Student: The target is a VapC family toxin of a type II toxin-antitoxin system, from the DPANN group: MKQKYYLDTCIWRDYYENRSDKFRPLGEWALELLNLIIKNKDEILVSELVIKELGTEYSKGRIKDLFEINGVTILFIPTLQQQRFEAIKLSQKRKVHASDALHAVLARDNKAILVSRDNHFLELLDIVDVKKPEDLI

The starting binder is a nanobody: EVQLVESGGGLVQPGGSLRLSCAASGGNVEYYTMGWFRQAPGKEREFVAAISVDVGLTAYADSVKGRFTISADNSKNTAYLQMNSLKPEDTAVYYCAKMTVDEPDDWGQGTLVTVSS

Here is the predicted structure of the unmutated complex.
């Protein structure tokens, strides 16, 4: 059975820009995760929310090119109205941003591991399985 | 607000084909996620297909994969749903939508598809 991964926007940025901080090669870890996904023939899910967030920094053509990685299966997942409503309620109840709640709801409903470094997802671990790239490689 | 007008519905025999159109005005389909939903009598509206035109990604409900194809023609500002190998279970009113993550969706009026002998 294929594993599904939902990469939040920061992971896409780490990969694309080969980002690092003082002690961590974030881009290299993201690349290693992508290579593992390719090797296992697993799938990456992409939502409208991820596209919108990437769009704040990248052109649509660049985003399209980003998703055309040789060997990676990209699955587009639409956002449904009931998922938006649930995310708003969850955001208010857990005091997290509505966008983080929506990422979590989308990943949960598609049975995907949410790949992220954002500590806000610690408030949502009962809802969705959250992992960092280095914890999966 | 984008205005959406569906057309192409009708009566068709099982195994037949129909092509639905969704003409948009007040916005460009190129920049949106366009979707098709359907609602059978007495049931909730369900997702059928979606396309993110500018990044070239599509999604389909499991019940229609391999039979339906969503596409768009930017020059005509129109999204399409090609429906092949139609089954009685596909009978529904089909709605076109402009889908968003942070605003209410814009919907068309619907077009009826009946699959019956």
């Amino acid at each position: 059975m294929k594993q599904k991964y939902y990469l939040d926007t920061c992971i896409w940025r780490d990969y694309y820009e080969n980002r690092s901080d003082k002690f961590r090669p974030l881009g290299e870890w993201a690349l290693e995760l992508l290579n593992l996904i390719i090797k296992n023939k697993d799938e990456i899910l992409v939502s409208e929310l991820v596209i919108k967030e990437l769009g704040t920094e990248y052109s649509k053509g660049r985003i399209k090119d980003l998703f055309e990685i040789n060997g990676v299966t990209i699955l587009f997942i639409p956002t449904l109205q009931q998922q938006r409503f649930e995310a708003i309620k969850l955001s208010q109840k857990r005091k997290v941003h509505a966008s983080d709640a929506l990422h979590a709801v989308l990943a949960r409903d598609n049975k995907a591991i949410l790949v992220s470094r954002d500590n806000h997802f610690l408030e949502l671990l009962d809802i969705v399985d959250v992992k960092k790239p280095e914890d999966l490689i | 607000e984008v205005q959406l007008v569906e057309s192409g519905g009708g009566l068709v025999q099982p195994g037949g084909s129909l092509r639905l159109s969704c003409a948009a005005s007040g916005g460009n389909v190129e920049y949106y996620t366009m979707g098709w939903f359907r609602q059978a009598p007495g049931k909730e509206r369900e997702f059928v297909a979606a396309i993110s035109v500018d990044v070239g990604l599509t999604a389909y409900a499991d019940s229609v994969k391999g039979r339906f194809t969503i596409s768009a023609d930017n020059s005509k500002n129109t999204a399409y749903l090609q429906m092949n190998s139609l089954k009685p279970e596909d009978t529904a009113v089909y709605y076109c939508a402009k889908m968003t993550v942070d605003e209410p969706d814009d919907w068309g009026q619907g077009t009826l598809v009946t699959v019956s002998s």

Where do they meet?

Tutor: Target Phe76 lies against binder Thr33 in CDR1 and Ser52, Leu57 and Ala59 in CDR2. Thr33 also hydrogen-bonds to target Glu48. Framework Phe37 and Phe47 cover target Leu80 and Pro78, while CDR3's Asp102 and Asp105 form salt bridges with target Lys52 and Arg84. Numbering is sequential along each chain, not by an antibody scheme. All structures and binding outcomes here are computed, not measured.

Student: Each round changes the incumbent, the best binder so far. What do D54E and V55L do in CDR2?

Tutor: They are expected to help. Glu54 keeps Asp54's salt bridge to target Lys60. Leu55 touches target Ile51 and Lys64 as Val55 did, though not Ile63. Longer side chains with the same chemistry may fit more comfortably, but neither swap can be credited alone. Both carry forward.

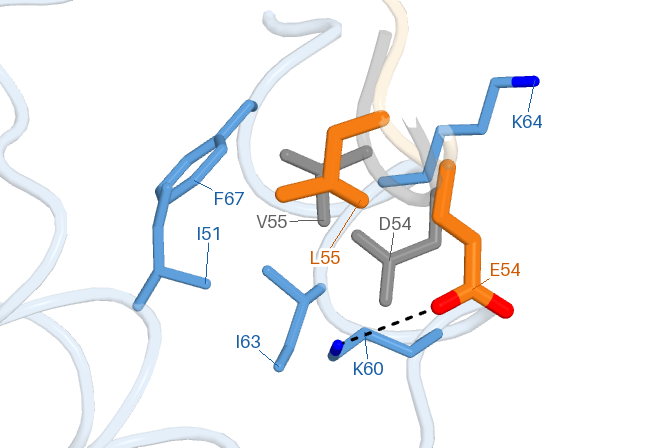
D54E and V55L near target Ile51, Lys60 and Lys64, with old side chains gray, new ones orange and target residues blue. Throughout, dashed lines are the polar contacts of just the one model drawn; the text follows the consensus of the predictions, so the two can differ.

Student: What about T33V with V101A?

Tutor: That is expected to hurt badly. Val33 still touches target Glu48 and Phe76 but lacks the hydroxyl that bonded to Glu48. In CDR3, the smaller Ala101 stays against target Glu48 and Leu49 but no longer reaches Thr79. Either loss could matter.

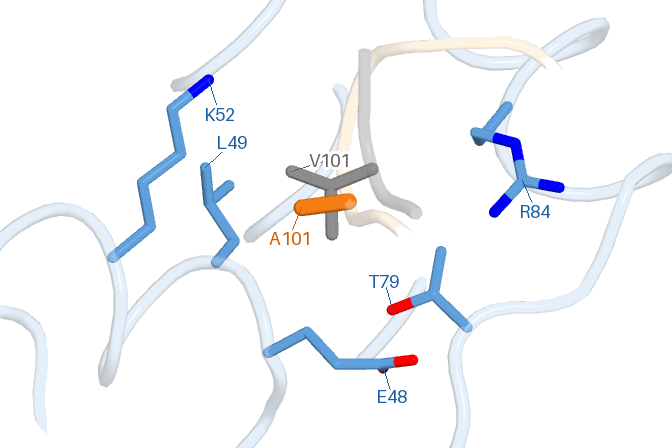
V101A beside target Glu48, Leu49 and Thr79.

Student: And A50P with S52H, in CDR2?

Tutor: Expect them to hurt a great deal. Yet Pro50 sits closer to target Phe76 and Pro78 than alanine did, and His52 keeps serine's Phe76 contact while adding Ile51 and a hydrogen bond to Glu48. Binder Phe47 loses target Leu80, but the contacts hardly explain the result. Proline may strain the strand.

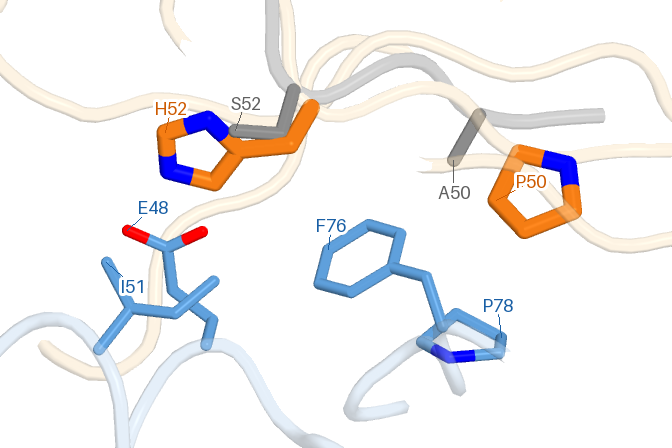
A50P and S52H with target Glu48, Ile51, Phe76 and Pro78.

Student: How do M99S and V101R fare in CDR3?

Tutor: They are expected to hurt severely, and no reliable complex emerges. Met99 only grazed the target, whereas Val101 nestled against its Glu48, Leu49 and Thr79. A long cation may fit poorly there, with target Lys52 and Arg84 nearby.

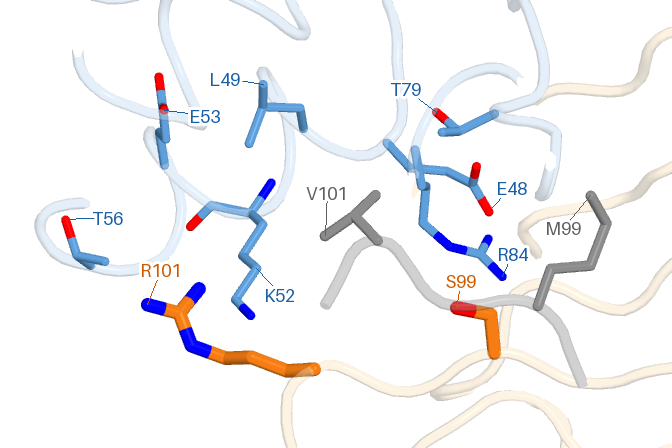
M99S and V101R laid onto the earlier pose, near target Glu48, Leu49, Lys52 and Arg84.

Student: Suppose we take T33F and A50R.

Tutor: The pair is expected to hurt greatly, leaving the binding position uncertain. Phenylalanine cannot make Thr33's hydrogen bond to target Glu48, and arginine adds bulk and charge where Ala50 skimmed target Phe76 and Pro78. Crowding is plausible.

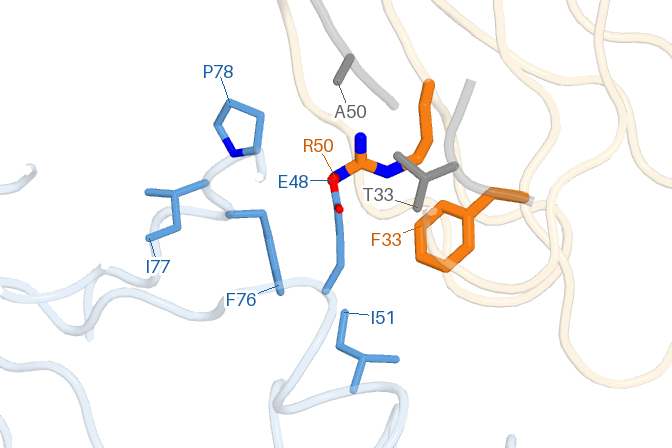
T33F and A50R around target Glu48, Phe76 and Pro78.

Student: What happens with A50L and E54A?

Tutor: They are expected to hurt badly too, with no dependable placement. Ala54 cannot pair with target Lys60 as glutamate did, and leucine may be too large for Ala50's space beside target Phe76 and Pro78.

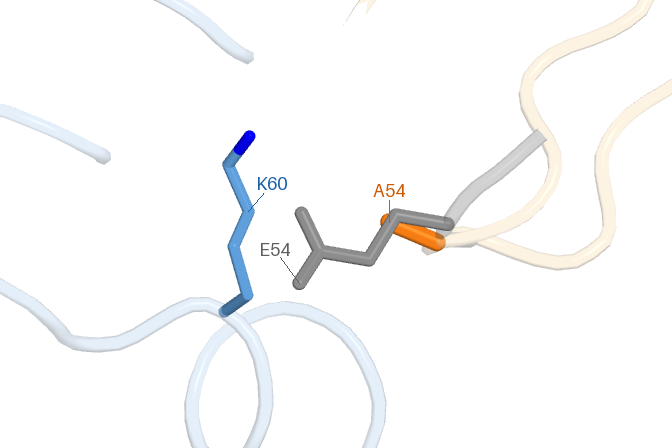
E54A laid onto the earlier pose beside target Lys60.

Student: And T58I with T100F?

Tutor: Those are expected to hurt substantially, although their own contacts barely change. CDR2's position 58 still brushes target Phe76, and CDR3's position 100 keeps its backbone hydrogen bond to target Arg84. However, binder Ser52 loses target Phe76 and binder Leu57 loses Phe67, suggesting that CDR2 sits less snugly.

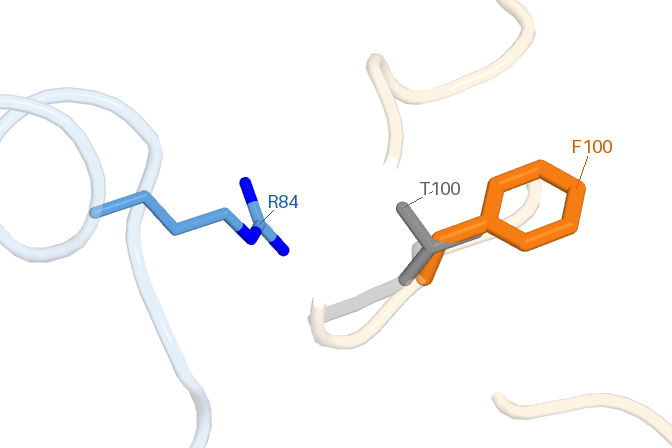
T100F beside target Arg84.

Student: What about E103R and P104D in CDR3?

Tutor: Together they are expected to help. Glu103 only skirted target Arg84, whereas Arg103 hydrogen-bonds to it through the backbone. Asp104 comes lightly against Arg84, where proline had no steady contact. Since the bond uses the backbone, the gain may reflect loop shape more than arginine's charge. Both join the incumbent.

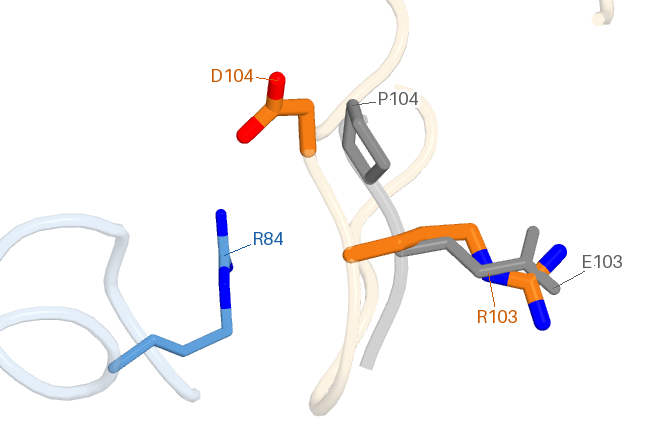
E103R and P104D near target Arg84.

Student: How does L55K with R103Y do?

Tutor: It is expected to hurt heavily, and no trustworthy pose results. The incumbent's Leu55 rests on target Ile51, Lys60 and Lys64, so a lysine there could meet repulsion. Tyrosine might also disturb the backbone bond from position 103 to target Arg84.

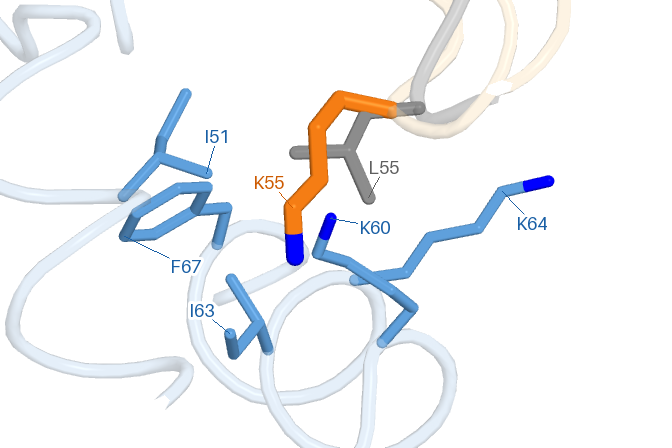
L55K laid onto the earlier pose among target Ile51, Lys60 and Lys64.

Student: And L55S with D102Y?

Tutor: Expect that to hurt considerably. Little Ser55 keeps only target Ile51, losing Lys60 and Lys64. Tyr102 gives up aspartate's salt bridge to target Lys52 for glancing contacts around Leu49, Arg84 and Leu102. Both look like poor trades.

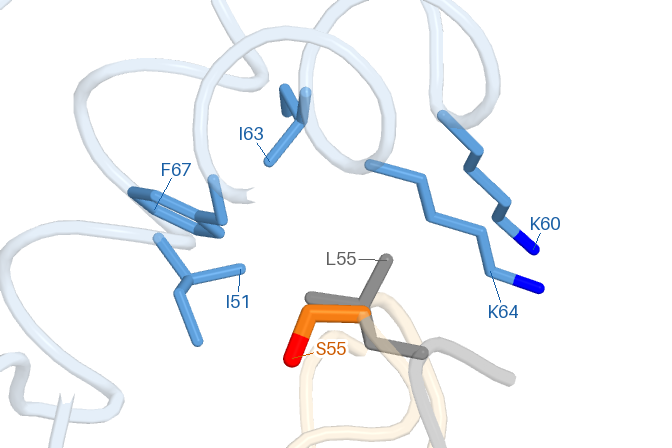
L55S among target Ile51, Lys60 and Lys64.

Student: What do T33D and D105E do?

Tutor: They are expected to hurt sharply, with no convincing complex. Asp33 would put an acid where threonine bonded to target Glu48, itself an acid. Glu105 retains the charge that paired with target Arg84, though its extra length could spoil the geometry.

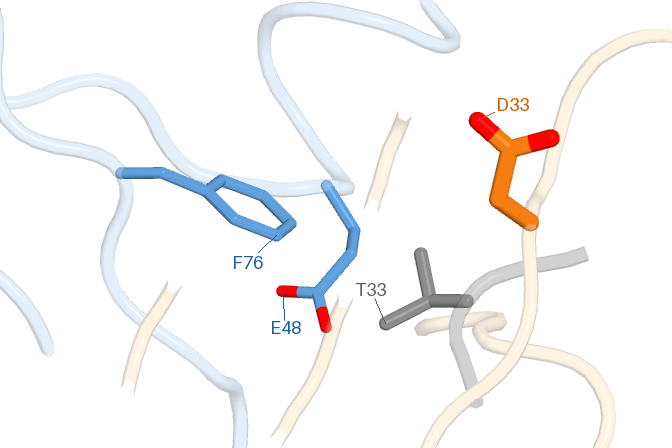
T33D beside target Glu48 and Phe76.

Student: Next, L55H and D102M?

Tutor: These are expected to hurt badly. His55 holds target Ile51 but drops leucine's contacts with Lys60 and Lys64. Met102 reaches target Ala98 and Leu102, yet this greasy contact apparently cannot offset the combined losses, including the salt bridge to Lys52.

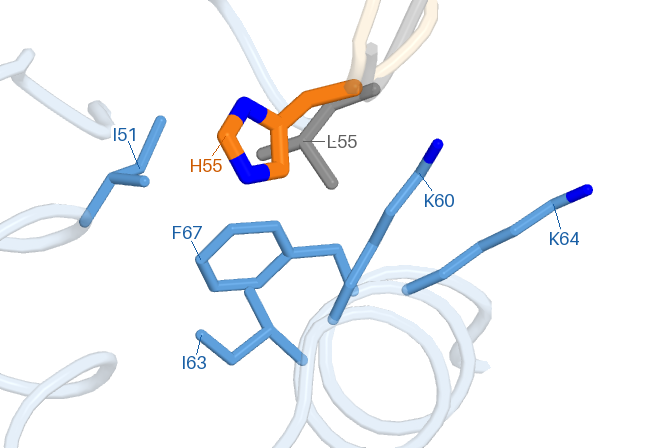
L55H near target Ile51, Lys60 and Lys64.

Student: What about L57G with D102P?

Tutor: That is expected to hurt severely, and the binder finds no credible position. Glycine removes the side chain covering target Phe67 and Phe76. Proline removes the charge facing target Lys52 and constrains CDR3. Either might be responsible.

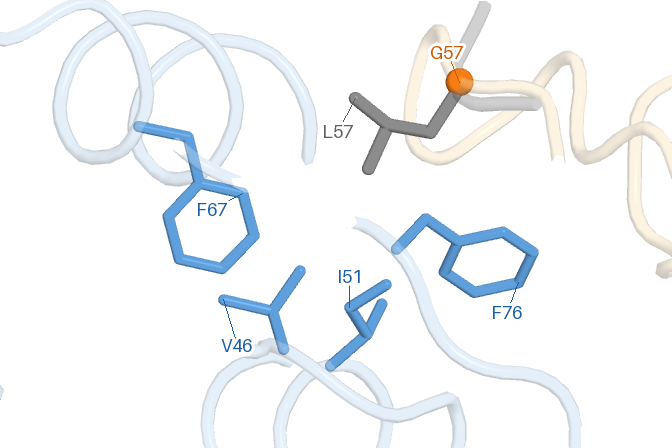
L57G laid onto the earlier pose near target Phe67 and Phe76.

Student: And T33V with L55Q?

Tutor: They are expected to hurt a lot. Val33 again forfeits the hydrogen bond to target Glu48. Polar Gln55 retains only Ile51 of leucine's target partners, and binder Leu57 slips off target Phe67. This hints that 55 prefers a nonpolar side chain, though it never changes alone.

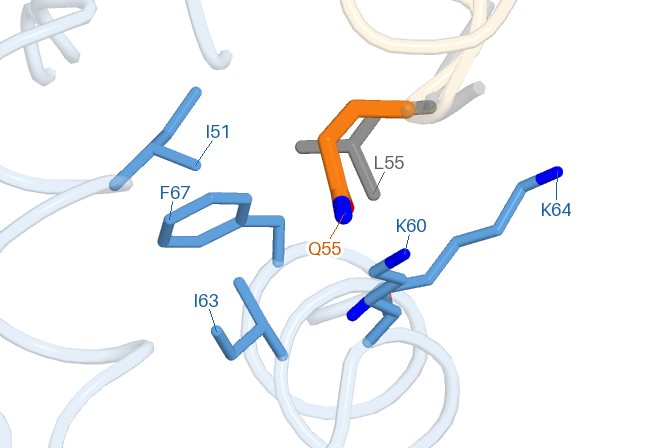
L55Q among target Ile51, Lys60, Lys64 and Phe67.

Student: How about V29S and E30K in CDR1?

Tutor: They are expected to help. Neither position touches the target steadily, before or after, but neighboring Tyr31 now settles against target Ile51, Lys52 and Gly55. Perhaps the loop rearranges. The gain comes despite binder Glu54 losing its salt bridge to target Lys60, Thr100 its backbone bond to target Arg84, and Phe47 its contact with target Leu80. This becomes the incumbent.

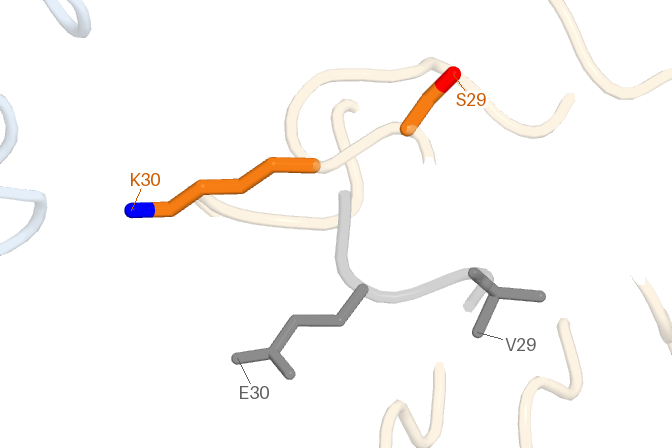
V29S and E30K, with the old binder laid onto the new pose and no target residue close enough to draw.

Student: And Y32E with L55Y?

Tutor: That is expected to hurt. CDR1's position 32 just grazes target Glu48 either way, though glutamate brings a like charge. The incumbent's Leu55 now touches target Ile51, Ile63, Lys64 and Phe67; tyrosine trades Phe67 for Lys60. Binder Glu54 and Thr100 regain their bonds, but Asp105 loses its packing and backbone bond with target Gln81. The cause remains ambiguous.

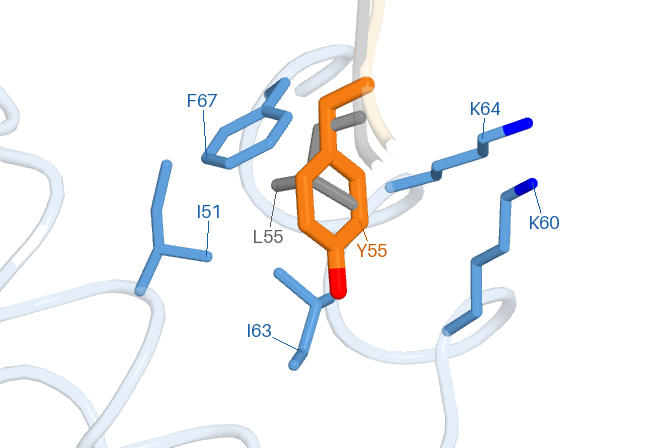
L55Y among target Ile51, Lys60, Ile63, Lys64 and Phe67.

Student: Which design comes out best overall?

Tutor: The one carrying V29S, E30K, D54E, V55L, E103R and P104D: EVQLVESGGGLVQPGGSLRLSCAASGGNSKYYTMGWFRQAPGKEREFVAAISVELGLTAYADSVKGRFTISADNSKNTAYLQMNSLKPEDTAVYYCAKMTVDRDDDWGQGTLVTVSS

It is predicted to bind far better than the start, with a confidently modelled interface.

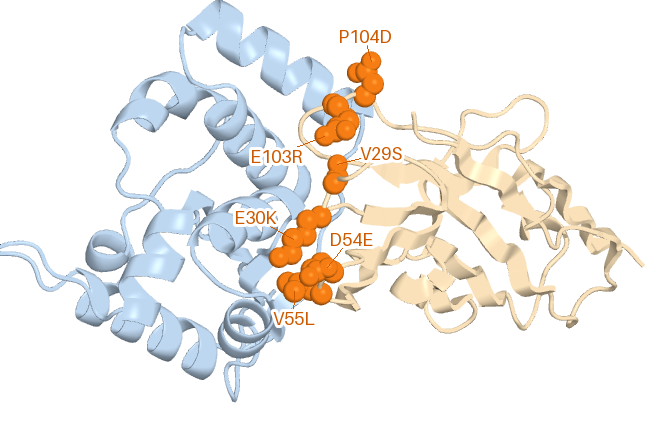
The final complex, target pale blue and binder pale orange, with changed side chains as orange spheres.

Student: So what does this target want?

Tutor: The predictions favor nonpolar cover: binder Leu55 and Leu57 over target Ile51, Ile63, Phe67 and Phe76, Val101 against target Leu49, framework phenylalanines on target Pro78 and Leu80, and Tyr31 near target Gly55. They favor small hydroxyl side chains at binder 33 and 52 for target Glu48, aspartates at binder 102 and 105 for target Lys52 and Arg84, and a CDR3 backbone that also bonds to Arg84 and Gln81.

They disfavor enlarging binder Ala50, putting polar or charged residues at 55, stripping Leu57, and replacing Thr33 or Asp102. Since the swaps come in pairs, each single-position preference remains an inference.